Client: The target is a gamma-glutamylcyclotransferase AIG2-like domain-containing protein from Siphonobacter: MHYLFVYGTLRRTADHAMHQVLKNQAEWVADGSVPGKLYLVDWYPALISTTQHEERVQGEVYLLANPEKTFSELDPYEGYYPDDEAHSDYLRQQETVQLSDGSSVTAWVYVYNLPIIGLSQITSGDFMKR

The starting nanobody, numbered sequentially, is: QVQLQESGGGLVQPGGSLRLSCAASGRTFSNDPMSWFRQAPGKEREFVAVALSAGGSTFYADSVQGRFTVSRDDAKNTVYLQMNSLKPEDTAVYYCAIFPIGYSSGNRYYWGQGTQVTVSA

In silico complex, binder last:
């Protein structure tokens, strides 16, 4: 089973065409959060993972019906190159997501791989409340 | 300077067809998702269709599935929307949007100015 946690332009409320990949190829599971800090890069968010569980980034968890196909479409959009991580804008890695019902799942997450100097933090941790 | 120009809108009877075009200039978008949105009077703008790339996946809003077809001609830097079996509820301003791949500094969403589609008897 492959879960994906999305916290920005891929969320169902973000009004972004790329959400259609999830709508058509995945099943929404729950709202959830991961430990991290959220930054604004022009018009899209950047998650930096942390070990401090008090600082959380809000998002949504999807169960992928066809992970290979879906990642083949999402990875280029996120600028994730598995064979060239050093030049990737985001990395896809696994995180423990705390679901809204108090349970947890391991999910894939796109985390920012570029410098954050000069970026504004979205202190709410929620891209929709920035 | 990037510009998107929609064309092909107009007045059509219910059950009729229209084909919208959106020509992009200022830069090549052959690997970038190209999409259509629409906004009816008094409503929020809503997603209509997207073509991820040439030969790639296409997706549609539930309300248009089976009636509308999105396609691309990357040699002309152009996205199309074939609209069949039009209904009065399809009346809206239709916008072309391109969401570039790769988050390098300076990439952004591009929107056209819109073209009016009116479906009435």
């Amino acid at each position: 089973m492959h879960y994906l946690f999305v916290y920005g332009t891929l969320r169902r409320t973000a009004d972004h065409a790329m959400h259609q990949v999830l709508k058509n190829q995945a099943e929404w599971v729950a709202d959830g959060s991961v430990p991290g800090k959220l930054y604004l890069v022009d018009w899209y968010p950047a998650l930096i993972s942390t070990t401090q569980h008090e600082e959380r980034v809000q998002g949504e968890v999807y169960l992928l019906a066809n992970p290979e196909k879906t990642f083949s479409e999402l990875d280029p959009y996120e600028g994730y190159y598995p064979d060239d991580e050093a030049h990737s804008d985001y990395l896809r890695q696994q995180e423990t997501v705390q679901l809204s019902d108090g349970s947890s799942v391991t999910a894939w997450v796109y985390v920012y791989n570029l410098p954050i100097i000069g970026l504004s933090q979205i202190t709410s941790g929620d891209f929709m409340k920035r | 300077q990037v510009q998107l120009q929609e064309s092909g809108g107009g007045l059509v009877q219910p059950g009729g067809s229209l084909r919208l075009s959106c020509a992009a200039s200022g830069r090549t978008f052959s690997n970038d998702p190209m999409s259509w949105f629409r906004q009816a009077p008094g409503k929020e703008r809503e997603f209509v269709a997207v073509a991820l790339s040439a030969g790639g996946s296409t997706f549609y809003a539930d309300s248009v599935q089976g009636r509308f077809t999105v396609s691309r001609d990357d040699a002309k830097n152009t996205v199309y929307l074939q609209m069949n079996s039009l209904k009065p509820e399809d009346t809206a301003v239709y916008y072309c949007a391109i969401f570039p791949i790769g988050y390098s500094s300076g990439n952004r969403y591009y929107w056209g100015q819109g073209t009016q589609v009116t479906v009435s008897a």

Consultant: Every structure and binding outcome here is a computed prediction, not a measurement.

Client: In CDR3, F99 rests against target H16 and A17, I101 against Y77, and Y103 against W43, Y44, Y77, E78, D89 and Y90. Does F99->K/I101->S/Y103->L sacrifice binding strength?

Consultant: Yes, predicted strength falls sharply, and no reliable pose emerges. Removing so much nonpolar surface may be responsible, but no single mutation can be blamed.

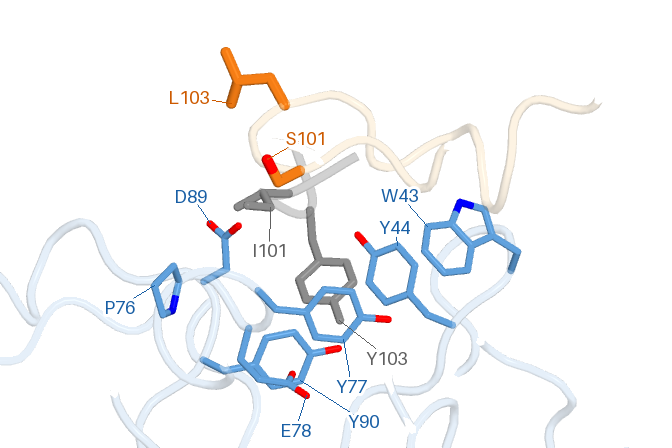
Y103->L and I101->S, laid onto the earlier pose near target W43, Y44, Y77 and D89, with old side chains gray, new ones orange and target residues blue. Here and below, any dashes link polar atoms that lie close in one sampled model; only those that persist from model to model count as bonds in the text.

Client: CDR3's Y109 hydrogen-bonds to target H16 and lies against H16 and W43. True or false: Y109->R changes binding very little.

Consultant: False; predicted binding deteriorates. Arginine keeps only W43, and framework D62 loses its salt bridge to target K23. The histidine probably suits an aromatic neighbor better.

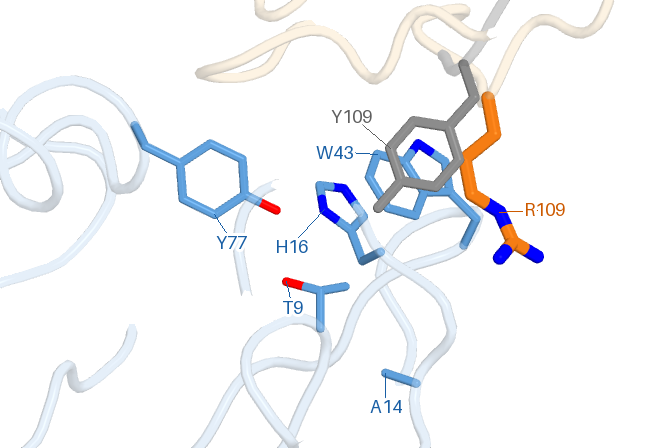
Y109->R near target H16 and W43.

Client: Besides its ring contacts, Y103 makes backbone hydrogen bonds to target Y44 and D89. Does binding get worse or better with Y103->R?

Consultant: Better, most likely, making this the current lead. R103 retains only its contact and backbone bond with target D89. These sparser contacts don't explain the gain, though a positive charge may suit the acidic surroundings.

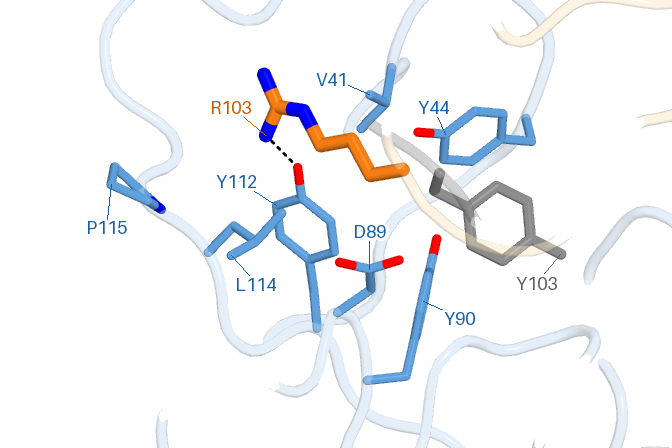
Y103->R near target Y44, D89 and Y90.

Client: CDR2's S57 hydrogen-bonds to target E73. Describe the consequence of S57->Y.

Consultant: Decline, predicted to be steep. The mutant has no dependable pose, perhaps because a bulky ring cannot fit where serine meets the target helix.

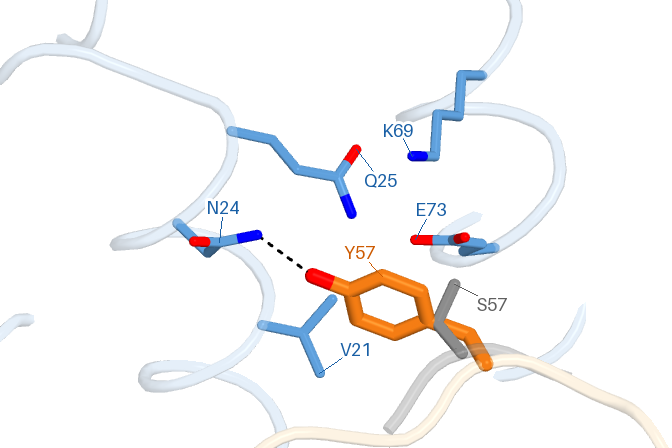
S57->Y near target Q25, K69 and E73.

Client: CDR2's L52 touches target M18 and E73, F99 touches H16, A17 and M18, and G102 bonds backbone to backbone with Y77. Does L52->H/F99->T/G102->Y bind more tightly than the current lead?

Consultant: No, far less tightly in the prediction, with no credible pose. Placing two more polar side chains beside target M18 may contribute.

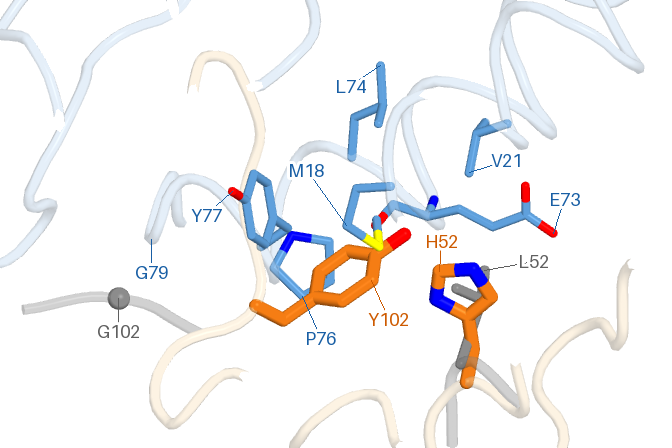
G102->Y and L52->H, laid onto the earlier pose near target M18, E73 and Y77.

Client: F99 still covers target H16 to M18, I101 meets P76 and Y77, and CDR3's N107 has a backbone bond to W43. Does F99->I/I101->R/N107->S damage the interface?

Consultant: No, it likely benefits binding greatly, and all three mutations join the current lead. I99 bridges target H16, M18 and Y77, R101 lies on P76, and S107 only grazes W43. Binder R108 now reaches H16 and W43, while Y109 switches its hydrogen bond from H16 to the A17 backbone. The loop seems to settle better as a whole, so the credit cannot be divided.

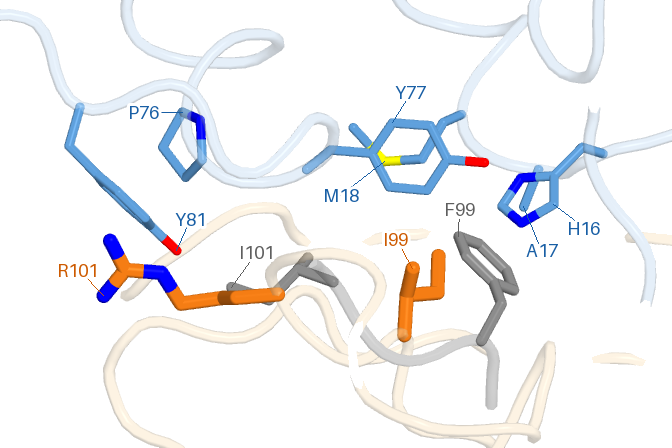
F99->I and I101->R near target H16, M18, P76 and Y77.

Client: Between I99 and R101, P100 just brushes target Y77. Does I99->H/P100->D/R101->N cost binding strength?

Consultant: Yes, a great deal, by prediction. H99 contacts target H16 and A17 but misses M18 and Y77, D100 skims W43, and N101 sits on Y77. Binder G102 loses a backbone bond to P76, and R103 a salt bridge to E78. Removing proline may loosen the loop.

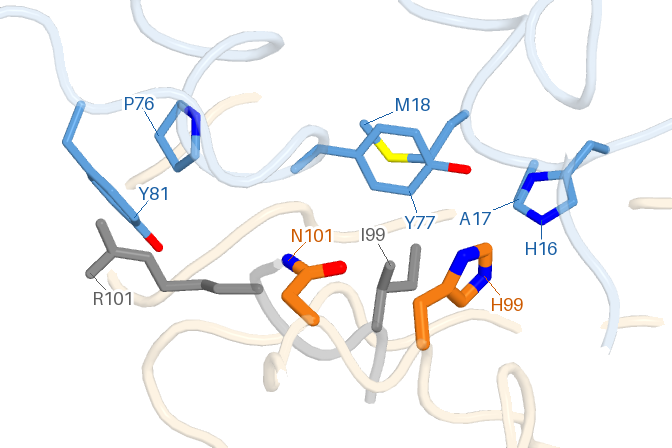
I99->H and R101->N near target H16, A17 and Y77.

Client: In the current lead, R103 pairs with target E78, touches Y44, Y77, D89 and Y90, and has backbone bonds to Y44 and D89. P100 and S107 contribute little contact. True or false: P100->I/R103->N/S107->H hardly changes binding.

Consultant: False; modelled binding deteriorates severely and the pose shifts. H107 engages target W43, Y44 and Y77, but I100 finds no steady partner and N103 scarcely reaches D89. With both of binder G102's backbone bonds gone too, the loop has probably lost its anchoring.

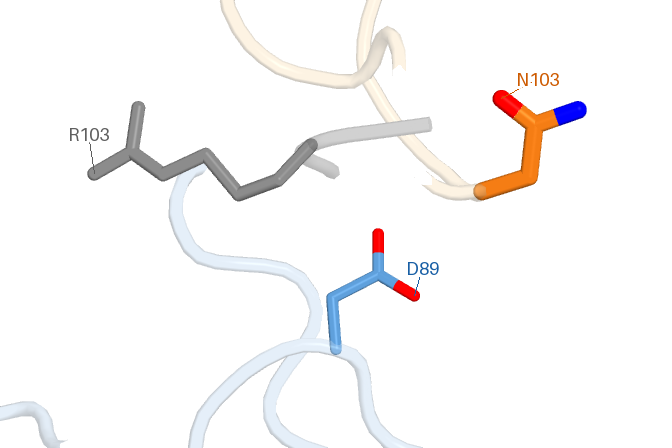
R103->N near target D89, with the old binder laid onto the new pose.

Client: R103 has those same partners, CDR3's S105 has no steady one, and R108 lies on target H16 and W43. Is R103->L/S105->V/R108->Y worse or better?

Consultant: Much worse, most likely. V105 gains target Y44, but L103 merely brushes D89 and Y108 keeps only W43. Leucine lacks arginine's reach and charge, which may be part of the cost.

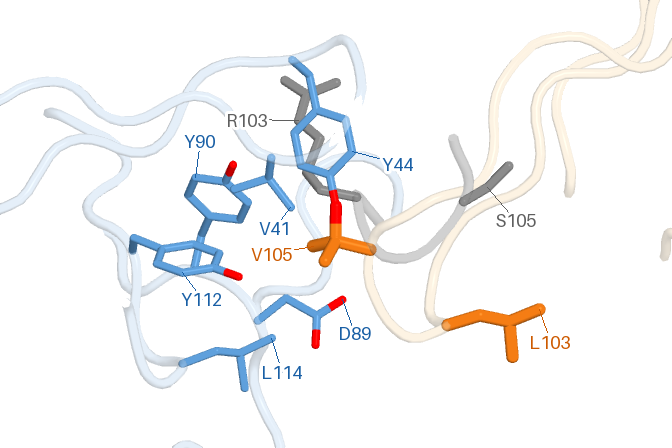
R103->L and S105->V near target Y44, D89 and Y90, with the old binder laid onto the new pose.

Client: R101 touches only target P76. What does R101->V do to binding?

Consultant: Decline, and a large one as computed. Valine touches both target P76 and Y77, yet binder R108 leaves H16. Arginine may favor a better loop shape or complement nearby acidic residues; local packing doesn't explain the loss.

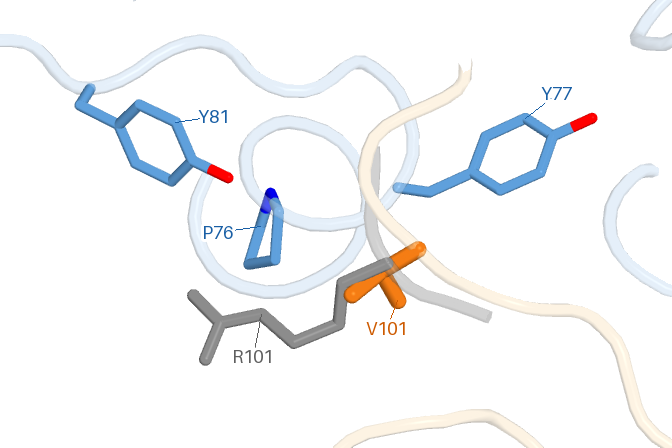
R101->V near target P76, Y77 and Y81.

Client: S105 has no lasting contact with the target. Does S105->G bind more tightly than the current lead?

Consultant: No, it is expected to bind far less tightly. Glycine has no steady partner either, and although small contacts appear elsewhere, binder R108 again leaves target H16. Extra flexibility may unsettle CDR3.

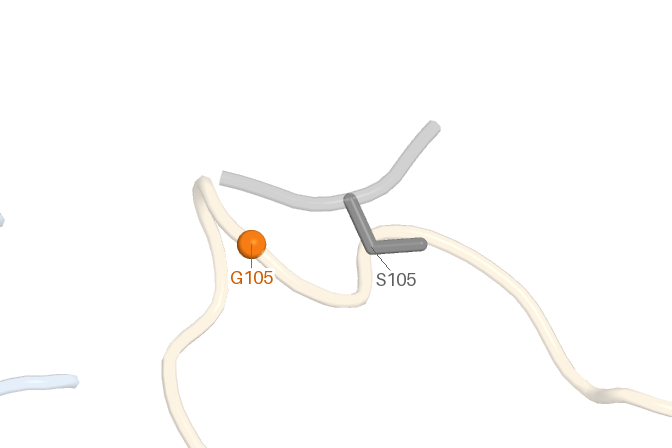
S105->G, with no target residue close enough to draw.

Client: S57 now hydrogen-bonds to target Q25 and E73, CDR2's F59 lies along Q20, V21, N24 and Q25, and R101 meets P76. Does S57->N/F59->Y/R101->S harm the interface?

Consultant: Yes, binding likely suffers badly. N57 keeps target E73, and Y59 bonds to Q25 and E73, but S101 only skims P76 and Y77. Binder I99 loses M18 and R108 loses H16. The new hydrogen bonds apparently cannot offset the disturbance in CDR3.

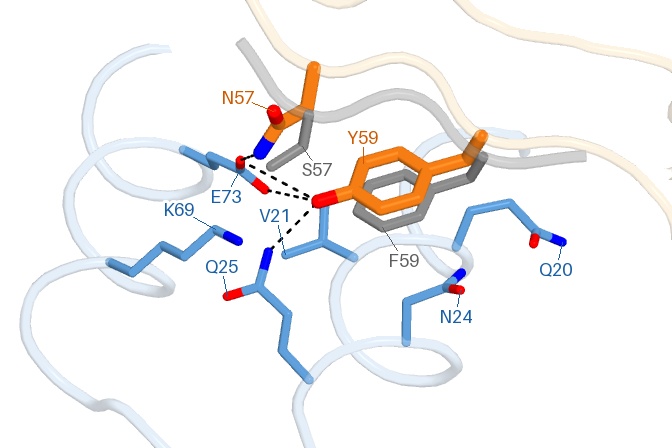
F59->Y and S57->N near target V21, N24, Q25 and E73.

Client: Y109 rests on target H16 and bonds to the A17 backbone. Does Y109->V sacrifice strength?

Consultant: Yes, predicted strength drops heavily. Valine hardly reaches target H16 and has no hydroxyl for A17, and binder R108 also loses H16. As with arginine here, tyrosine's ring and hydroxyl both seem to be missed.

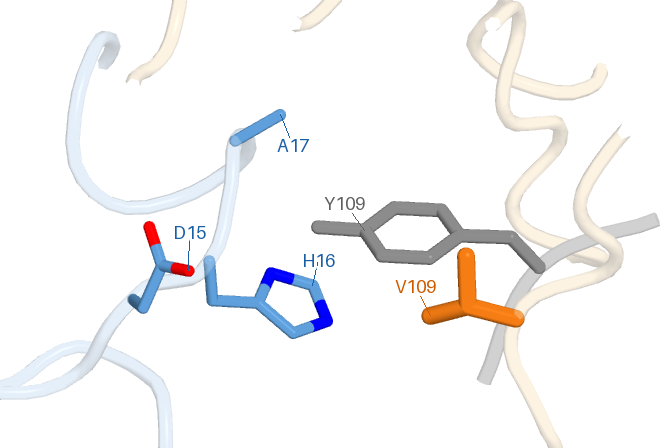
Y109->V near target D15, H16 and A17.

Client: S57 bonds to target Q25 and E73, S105 has no steady partner, and CDR3's G106 grazes D42 and W43. True or false: S57->R/S105->T/G106->D makes little difference.

Consultant: False; predicted binding deteriorates drastically, leaving no trustworthy pose. Arginine may crowd position 57 as tyrosine seems to, and aspartate may repel target D42.

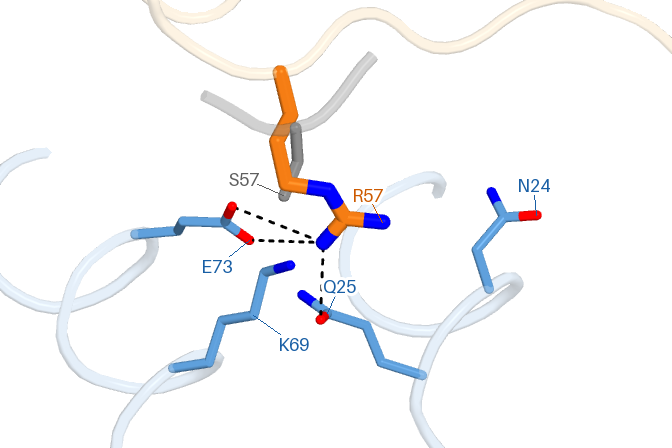
S57->R near target N24, Q25, K69 and E73.

Client: G102 bonds to the backbone of target P76 and Y77, G106 skims D42 and W43, and R108 touches H16 and W43. Is G102->K/G106->F/R108->W worse or better?

Consultant: Most likely neither, so the current lead stays. K102 keeps the target Y77 bond, reaches W43, Y44 and Y90, and pairs with E78, while R103 pairs with D89 instead. F106 meets D42, and W108 covers D15, H16 and W43. These gains may be offset by R103 leaving Y44 and I99 leaving H16.

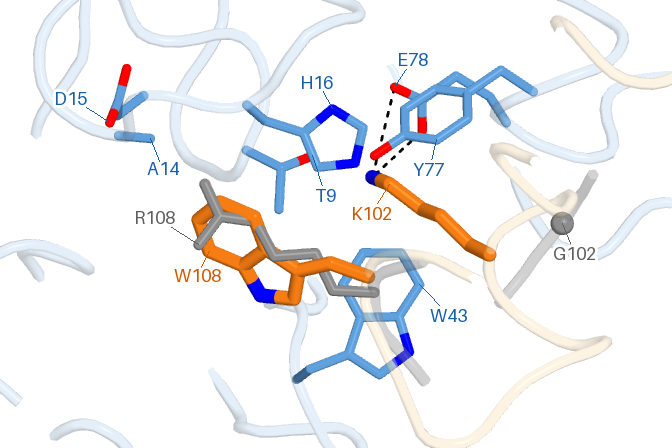
G102->K and R108->W near target H16, W43, Y77 and E78, with the old binder laid onto the new pose.

Client: Which design is best overall?

Consultant: The one carrying F99->I/I101->R/Y103->R/N107->S, predicted to bind far better than the start: QVQLQESGGGLVQPGGSLRLSCAASGRTFSNDPMSWFRQAPGKEREFVAVALSAGGSTFYADSVQGRFTVSRDDAKNTVYLQMNSLKPEDTAVYYCAIIPRGRSSGSRYYWGQGTQVTVSA

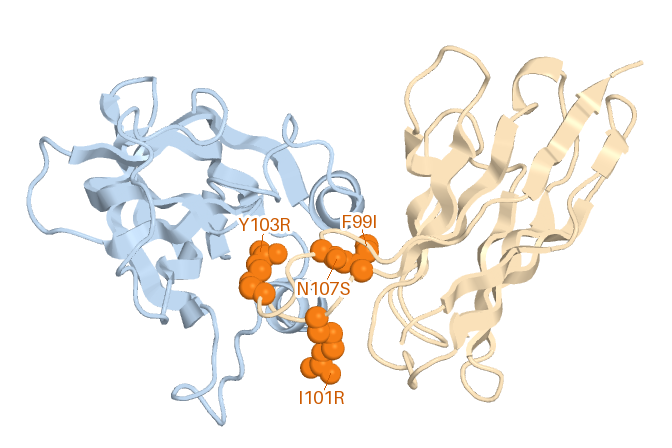
The final complex, with the target pale blue, the binder pale orange and changed side chains as orange spheres.

Client: What does this target want from a binder?

Consultant: The predictions favor nonpolar side chains against the target helix spanning A17 to Q25, supplied by binder P33, F47, L52, F59 and I99. Alongside them sit a small hydrogen-bonding residue at 57 and an acidic D62 facing target K23.

In CDR3, they favor arginine at 101 over target P76, backbone bonds from 102 to P76 and Y77, and a long, positive side chain at 103 near E78 and D89. Target H16 suits tyrosine at 109 and a large side chain at 108; several weaker mutants lose that second contact.

They disfavor bulk at 57, valine at 101, replacing Y109, and glycine at 105, even though that position has no steady target contact. Shortening R103 or removing P100 also looks risky, though the evidence comes only from combined mutations.